# Designing a minibinder for a universal stress protein

The binder covers a surface of the target, a universal stress protein, where a helix runs beside an exposed strand edge, with nonpolar side chains between them and charges around the rim. All structures here, and all verdicts on whether binding rises, falls or holds, are computed rather than measured.

Target sequence: MIDIERILAPTDFSTHAQQALRYACDLAERLGADLYILHVLSEIVPTGPDPLLMPVMPPQFYQEDEDRAAKSLETVLDPSWGKPRTVTTAVRWGTAAEAIVDYASEQKIDLVVIATHGRSGLSHVLLGSVAERIVREAPCPVLTIRDTGKARPNAS

Starting binder, 66 residues: SAEEEEYERNLRFMLRLLEIAAERDARALEFYFVGEGPDEPATAYLQDENGNIVEVEITPAELEAQ

This is the structural model for those sequences.
């Protein structure tokens, strides 16, 4: 029997992330676990032909992005979903895989739940490049919830 | 409704998959959303500690046994 006390569900606020987050809430309720919700902010995308020529944006610009993300996280859960034992939200800067792995280590997470986009046809790819890094480096198992668009995978 | 029954079925499949993963020391678990068939089994994949991909089929009858 797996002992799951702390579940991490990263979100990019997309529809597929919301589906995974709902399952994470209901899993946490059934397991009596705490839920941790993380949003990772990327550095500002370079607007010129050479990224090394784009300096750091002013501090107030970064603070506004953090505040918007934190506010969005306050309302990310639907009240009709399962109730985790506790809910903690966080915003981090960086690349998704690194930030997720670091946060999971910091909070001693027991299960990471992530959503991915499905592919057409029979899927043989268990992991994409980001998910592969998370699985390799995470301190805990990773559950990937895959939406293939319309059809479930054919087993045989 | 049929949508609520499908969601609940998927949730129970995920709980069973987590039990199987613990028994096999799995590092990665992949769950696909199940179609509309109420008696259709769920197919999931797990990656064990050696990196081997193992296919797991969970039937509705197995959920009742748990």

The binder's first helix lays Tyr7, Leu11, Met14 and Leu15 along the target helix that carries Tyr23, Asp26, Leu27 and Arg30. Its first strand pairs with the target backbone from Val142 to Arg146, and binder Phe33 follows in a loop. Each candidate makes a few swaps in the best design so far, the incumbent, and is compared with it.

## 1. L15E, R27K and E55K

Together, L15E, R27K and E55K are predicted to impair binding. In the binder helix, Glu15 forms a salt bridge with target Arg30 but gives up leucine's packing against target Leu27 and Leu31. Binder Lys27 keeps the strand pairing, while its side chain bonds to the target backbone at Arg136 instead of Val135 and Ala138. Binder position 55 has no lasting contact, so the other swaps are likelier causes.

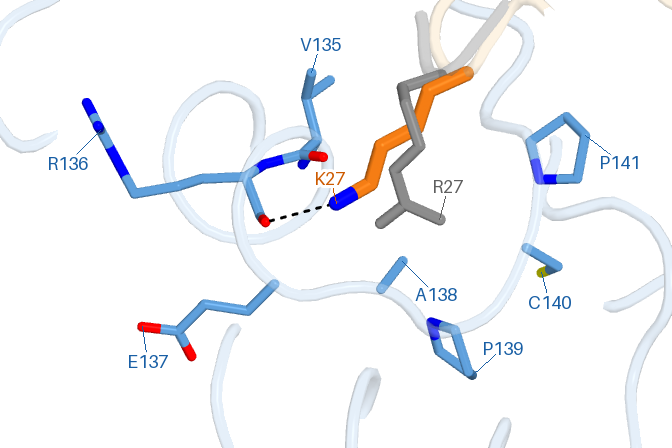
R27K near target Val135, Arg136 and Ala138, with the old side chain gray, the new one orange and the target's residues blue. Dashes in these pictures mark polar contacts in a single prediction; the discussion ignores those that don't recur across predictions.

## 2. L29D, G35S and E40Q

The swaps L29D, G35S and E40Q are computed to be highly unfavorable. Binder Leu29 rests on target Leu143 and pairs with Val142 and Thr144; Asp29 instead bonds to the backbone of target Cys140, in a different pose. The two loop swaps have little contact to lose, which suggests that a charge is poorly suited to this nonpolar strand site.

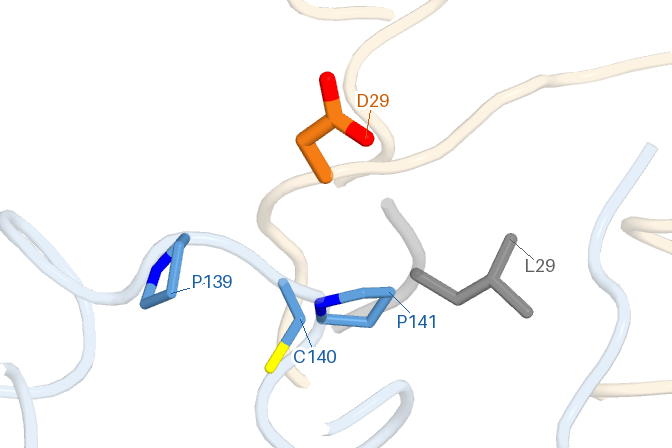
L29D near target Pro139, Cys140 and Pro141, with the old binder laid onto the new pose.

## 3. L46E and E55K

With L46E and E55K, the modelled interaction gets weaker. Neither strand position holds a contact with the target before or after, although binder Glu30 and Phe33 stop packing against target Arg146. Direct contacts do not explain the result; the effect may pass through the binder's own fold.

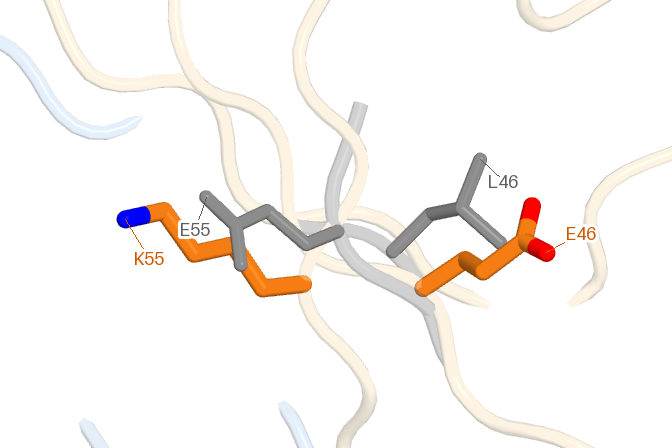
E55K and L46E, with the old binder laid onto the new pose and no target residue near enough to draw.

## 4. L11D, F33Y and Q47V

Combining L11D, F33Y and Q47V is expected to hurt. Binder Asp11 loses leucine's contacts with target Tyr23 and Leu27 and sits near target Asp26, which probably repels it. Binder Tyr33 makes a backbone hydrogen bond to target Arg146 but lacks phenylalanine's broad packing, and Q47V removes a faint contact with target Val135.

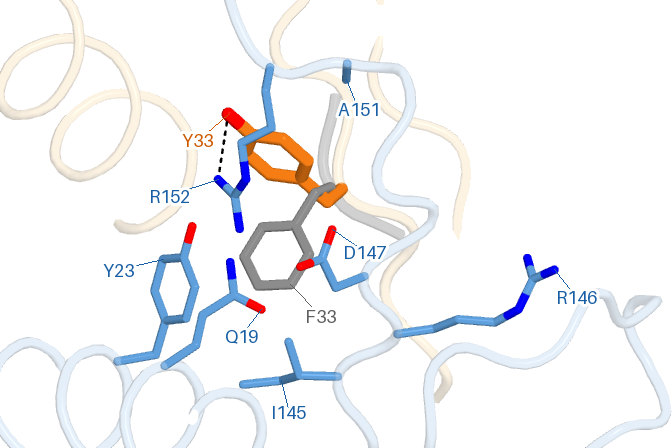
F33Y among target Gln19, Tyr23, Ile145, Arg146 and Asp147.

## 5. Y7H and L11Q

The pair Y7H and L11Q is predicted to be damaging. Binder His7 still lies against target Arg22 and Tyr23 and bonds to Arg22 and Asp26, but tyrosine's hydrogen bonds to the target backbone are gone. Binder Gln11 touches only target Asp26, losing Tyr23 and Leu27, plausibly because an amide matches those side chains less well than leucine does.

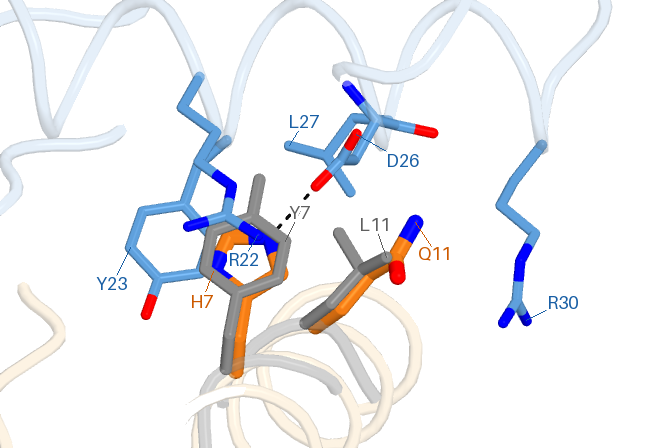
Y7H and L11Q facing target Arg22, Tyr23, Asp26 and Leu27.

## 6. L11F, L17H and L29F

Predicted binding weakens with L11F, L17H and L29F. Binder Phe11 keeps leucine's partners, and L17H removes only a glancing contact with target Leu143. Binder Phe29, however, loses the strand pairing and merely grazes target Val142, so its ring may be too bulky. The salt bridge from binder Glu8 to target Arg30 also disappears.

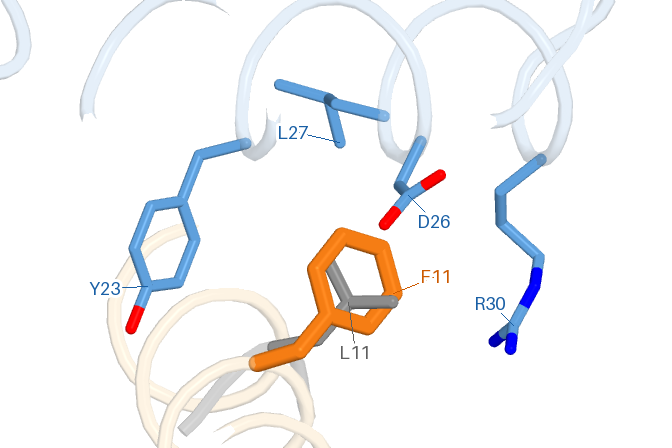
L11F beside target Tyr23, Asp26, Leu27 and Arg30.

## 7. L29I and F33L

The swaps L29I and F33L are predicted to be strongly advantageous, and this candidate becomes the incumbent. Binder Ile29 preserves the strand pairing and the contact with target Leu143. Binder Leu33 no longer reaches target Gln19, but stays against Tyr23, Ile145, Arg146 and Asp147 and adds a backbone hydrogen bond to Arg146. A smaller side chain may let the loop extend the pairing, though neither swap is tested alone.

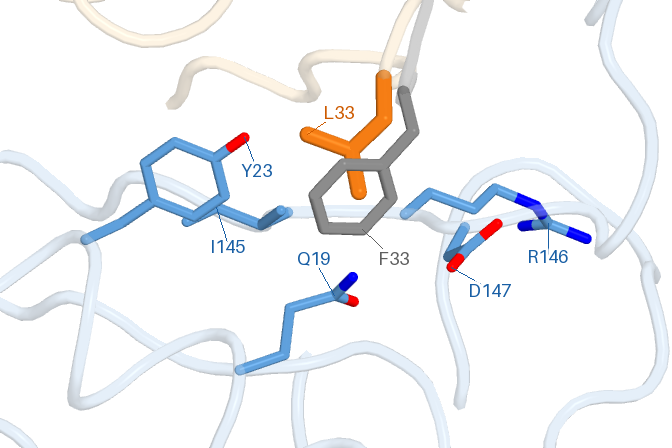
F33L among target Gln19, Tyr23, Ile145, Arg146 and Asp147.

## 8. R27K and E30R

With R27K and E30R, the modelled interaction gets much weaker. Binder Lys27 retains the backbone bond to target Val142. Reversing the charge at binder position 30 removes the salt bridge to target Arg146, leaving only light contacts, and the pose shifts. That lost attraction is a plausible cause.

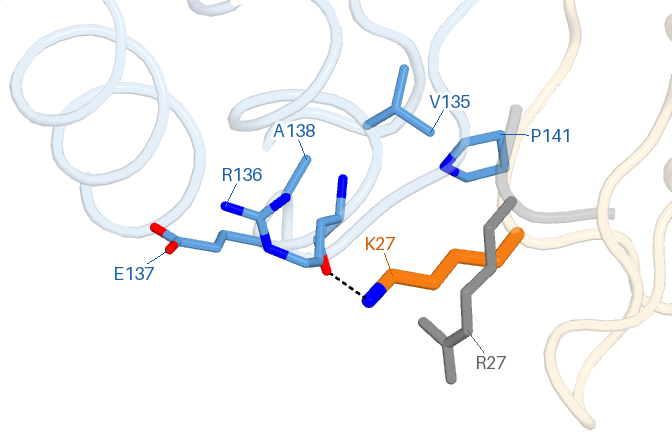
R27K near target Val135, Arg136, Ala138 and Pro141.

## 9. Y7L, E36L and I53F

Making Y7L, E36L and I53F is expected to hurt considerably. Binder Leu7 still meets target Arg22 and Tyr23, but has no hydroxyl to bond with their backbone or with Asp26. Binder positions 36 and 53 have little or no target contact, pointing to the missing tyrosine as the likely problem.

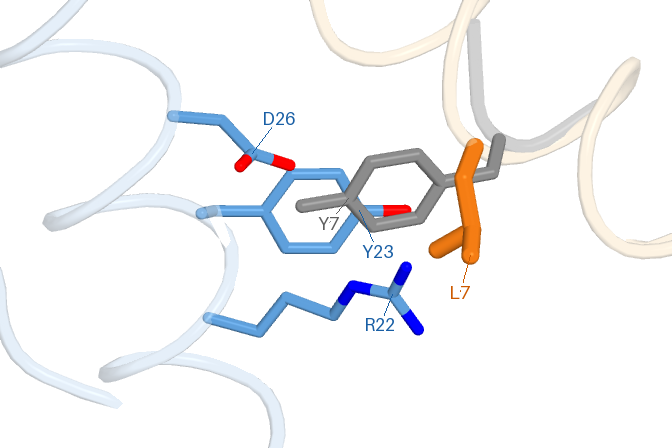
Y7L against target Arg22, Tyr23 and Asp26.

## 10. M14I, A28S and E62D

The set M14I, A28S and E62D is predicted to be tolerated, with no clear gain, so the incumbent stays. Binder Ile14 covers target Tyr23, Leu27 and Ile145 as methionine does, and binder Ser28 keeps alanine's contact with target Val135. Binder position 62 is off the interface. These conservative swaps apparently fill the same roles.

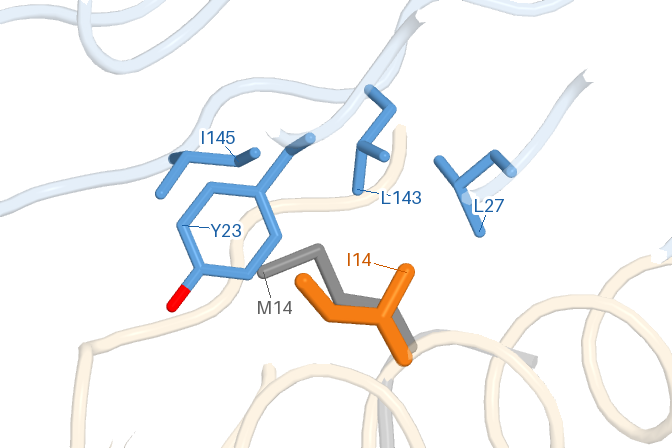
M14I beside target Tyr23, Leu27, Leu143 and Ile145.

## 11. L18M, E19V and E30T

Together, L18M, E19V and E30T are computed to be very unfavorable. In the binder helix, Met18 keeps target Ile4 but trades Ile2 and Leu111 for Leu31, while Val19 loses glutamate's contact with target Ile2. Binder Thr30 cannot form the salt bridge to target Arg146. This echoes candidate 8, although the altered helix packing may contribute too.

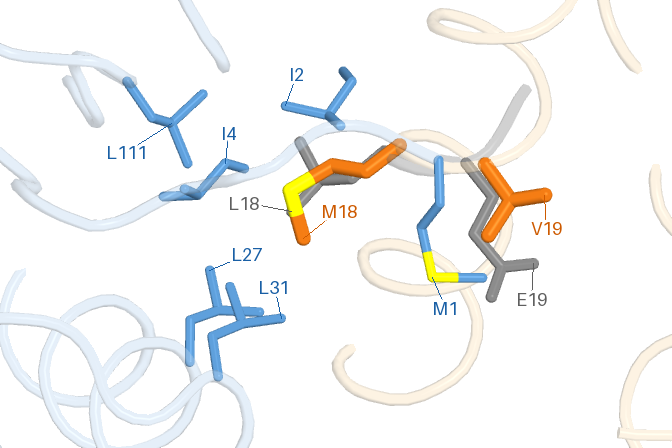
L18M and E19V near target Ile2, Ile4, Leu31 and Leu111.

## 12. E19I and I29M

Predicted binding is about unchanged by E19I and I29M, and neither is carried forward. Binder Met29 maintains the pairing with target Val142 and Thr144 and lies on Leu143, suggesting that a flexible nonpolar chain fits here. Binder Ile19 only brushes target Ile2, where glutamate makes fuller contact.

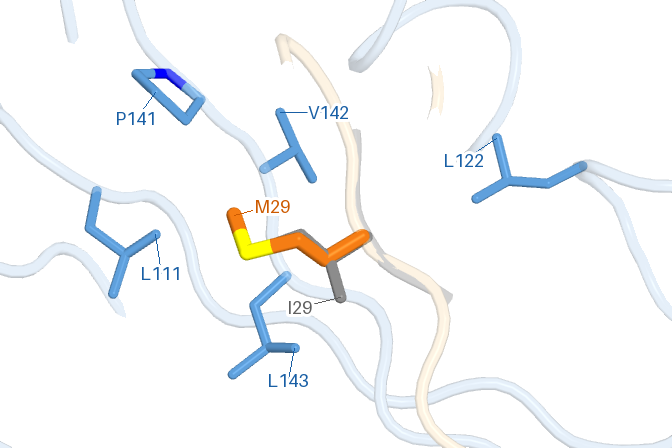
I29M near target Leu111, Val142 and Leu143.

## 13. M14L and L33E

The pair M14L and L33E is computed to be roughly neutral, leaving the incumbent in place. Binder Leu14 keeps target Tyr23 and exchanges Leu27 and Ile145 for Leu143. Binder Glu33 retains the backbone bond to target Arg146 and adds hydrogen bonds to Gln19 and Tyr23, which may offset its closeness to the like charge of target Asp147.

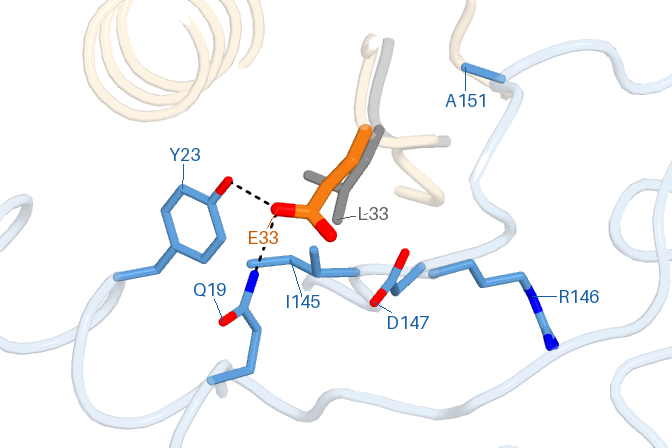
L33E among target Gln19, Tyr23, Arg146 and Asp147.

## 14. R27V and L33Y

Introducing R27V and L33Y is predicted to impair binding severely. Binder Val27 still pairs with target Val142, but binder Tyr33 touches only target Asp147, losing Tyr23, Ile145 and the bond to Arg146. As in candidate 4, tyrosine seems to fit poorly, though the valine may share the blame.

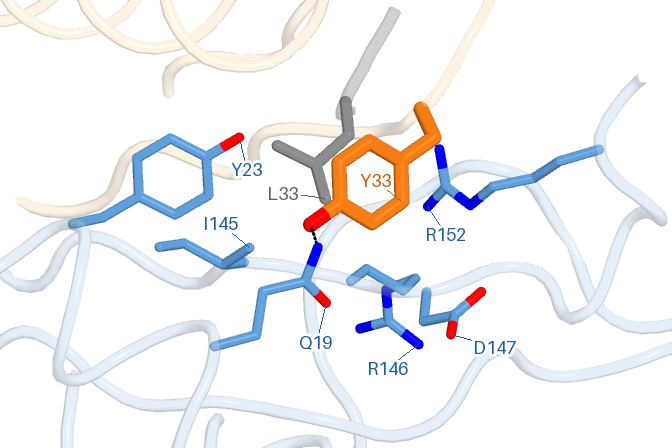
L33Y near target Tyr23, Ile145, Arg146 and Asp147.

## 15. I29Q, F31E and L33M

The swaps I29Q, F31E and L33M are predicted to be highly damaging. No reliable bound arrangement emerges, so new contacts cannot be read. In the incumbent, these positions pair with the target backbone at Val142, Thr144 and Arg146; polar replacements at binder positions 29 and 31 may destabilize that strand.

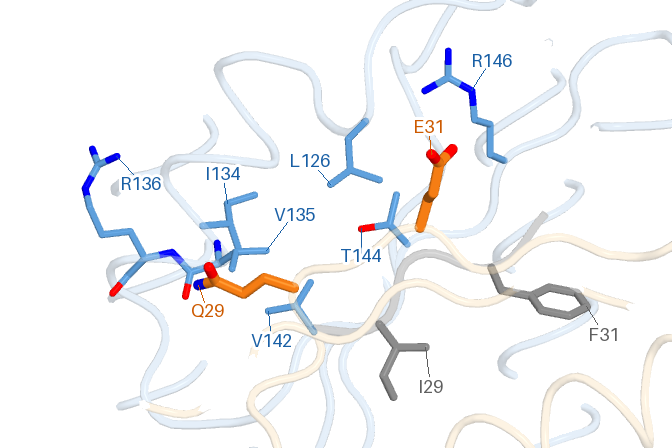
I29Q and F31E near target Val142, Thr144 and Arg146, with the variant laid onto the earlier design's pose.

## 16. E6R, A21G and A28W

Combining E6R, A21G and A28W is expected to help, and all three enter the new incumbent. Binder Trp28 keeps alanine's contact with target Val135 and adds a hydrogen bond to Thr144, as does binder Ile29. In the binder helix, Arg6 just reaches target Asp147 and Gly21 remains out of contact. Tryptophan, offering both a broad surface and a hydrogen bond donor, could explain the gain, but its effect is not isolated.

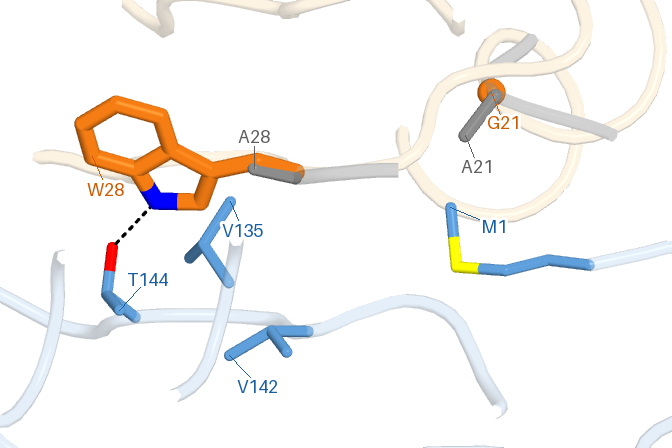
A28W and A21G with target Met1, Val135, Val142 and Thr144.

## 17. Y7M, L18Y and R27F

With Y7M, L18Y and R27F, the modelled interaction gets far weaker. The binder cannot be placed with confidence, so any explanation rests on the old contacts. Methionine lacks the hydroxyl of binder Tyr7, and phenylalanine cannot reproduce the side-chain bonds from binder Arg27 to the target backbone at Val135, Ala138 and Cys140. Binder Tyr18 may also crowd target Ile4 and Leu111.

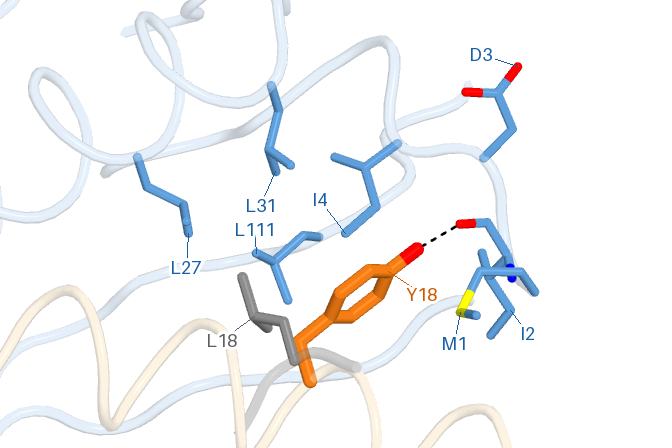
L18Y near target Ile2, Ile4, Leu31 and Leu111.

## The best design and what the target wants

Candidate 16 is the best overall. It carries L29I, F33L, E6R, A21G and A28W, has a confidently modelled interface, and is predicted to bind far better than the start.

Final binder: SAEEERYERNLRFMLRLLEIGAERDARWIEFYLVGEGPDEPATAYLQDENGNIVEVEITPAELEAQ

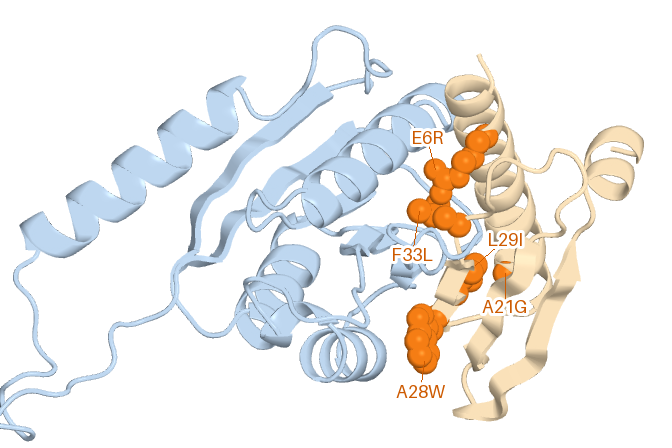
The final complex, with the target pale blue, the binder pale orange and side chains that differ from the start as orange spheres.

The predictions favor a binder that pairs with the target's strand edge while covering the neighboring helix. Because swaps come in groups, preferences at single positions are inferences. On the binder helix, they point to Tyr7 for its hydrogen bonds, leucines at 11, 15 and 18 for the nonpolar patch, and methionine, isoleucine or leucine at 14.

Along the binder strand and loop, they favor Arg27 toward the target backbone, Glu30 opposite target Arg146, and a nonaromatic, nonpolar residue such as isoleucine or methionine at 29. Position 28 has room for tryptophan, while 33 suits leucine and tolerates glutamate. The predictions argue against polar residues at binder positions 11, 15 and 29, phenylalanine at 29, tyrosine at 33, and losing the negative charge at 30.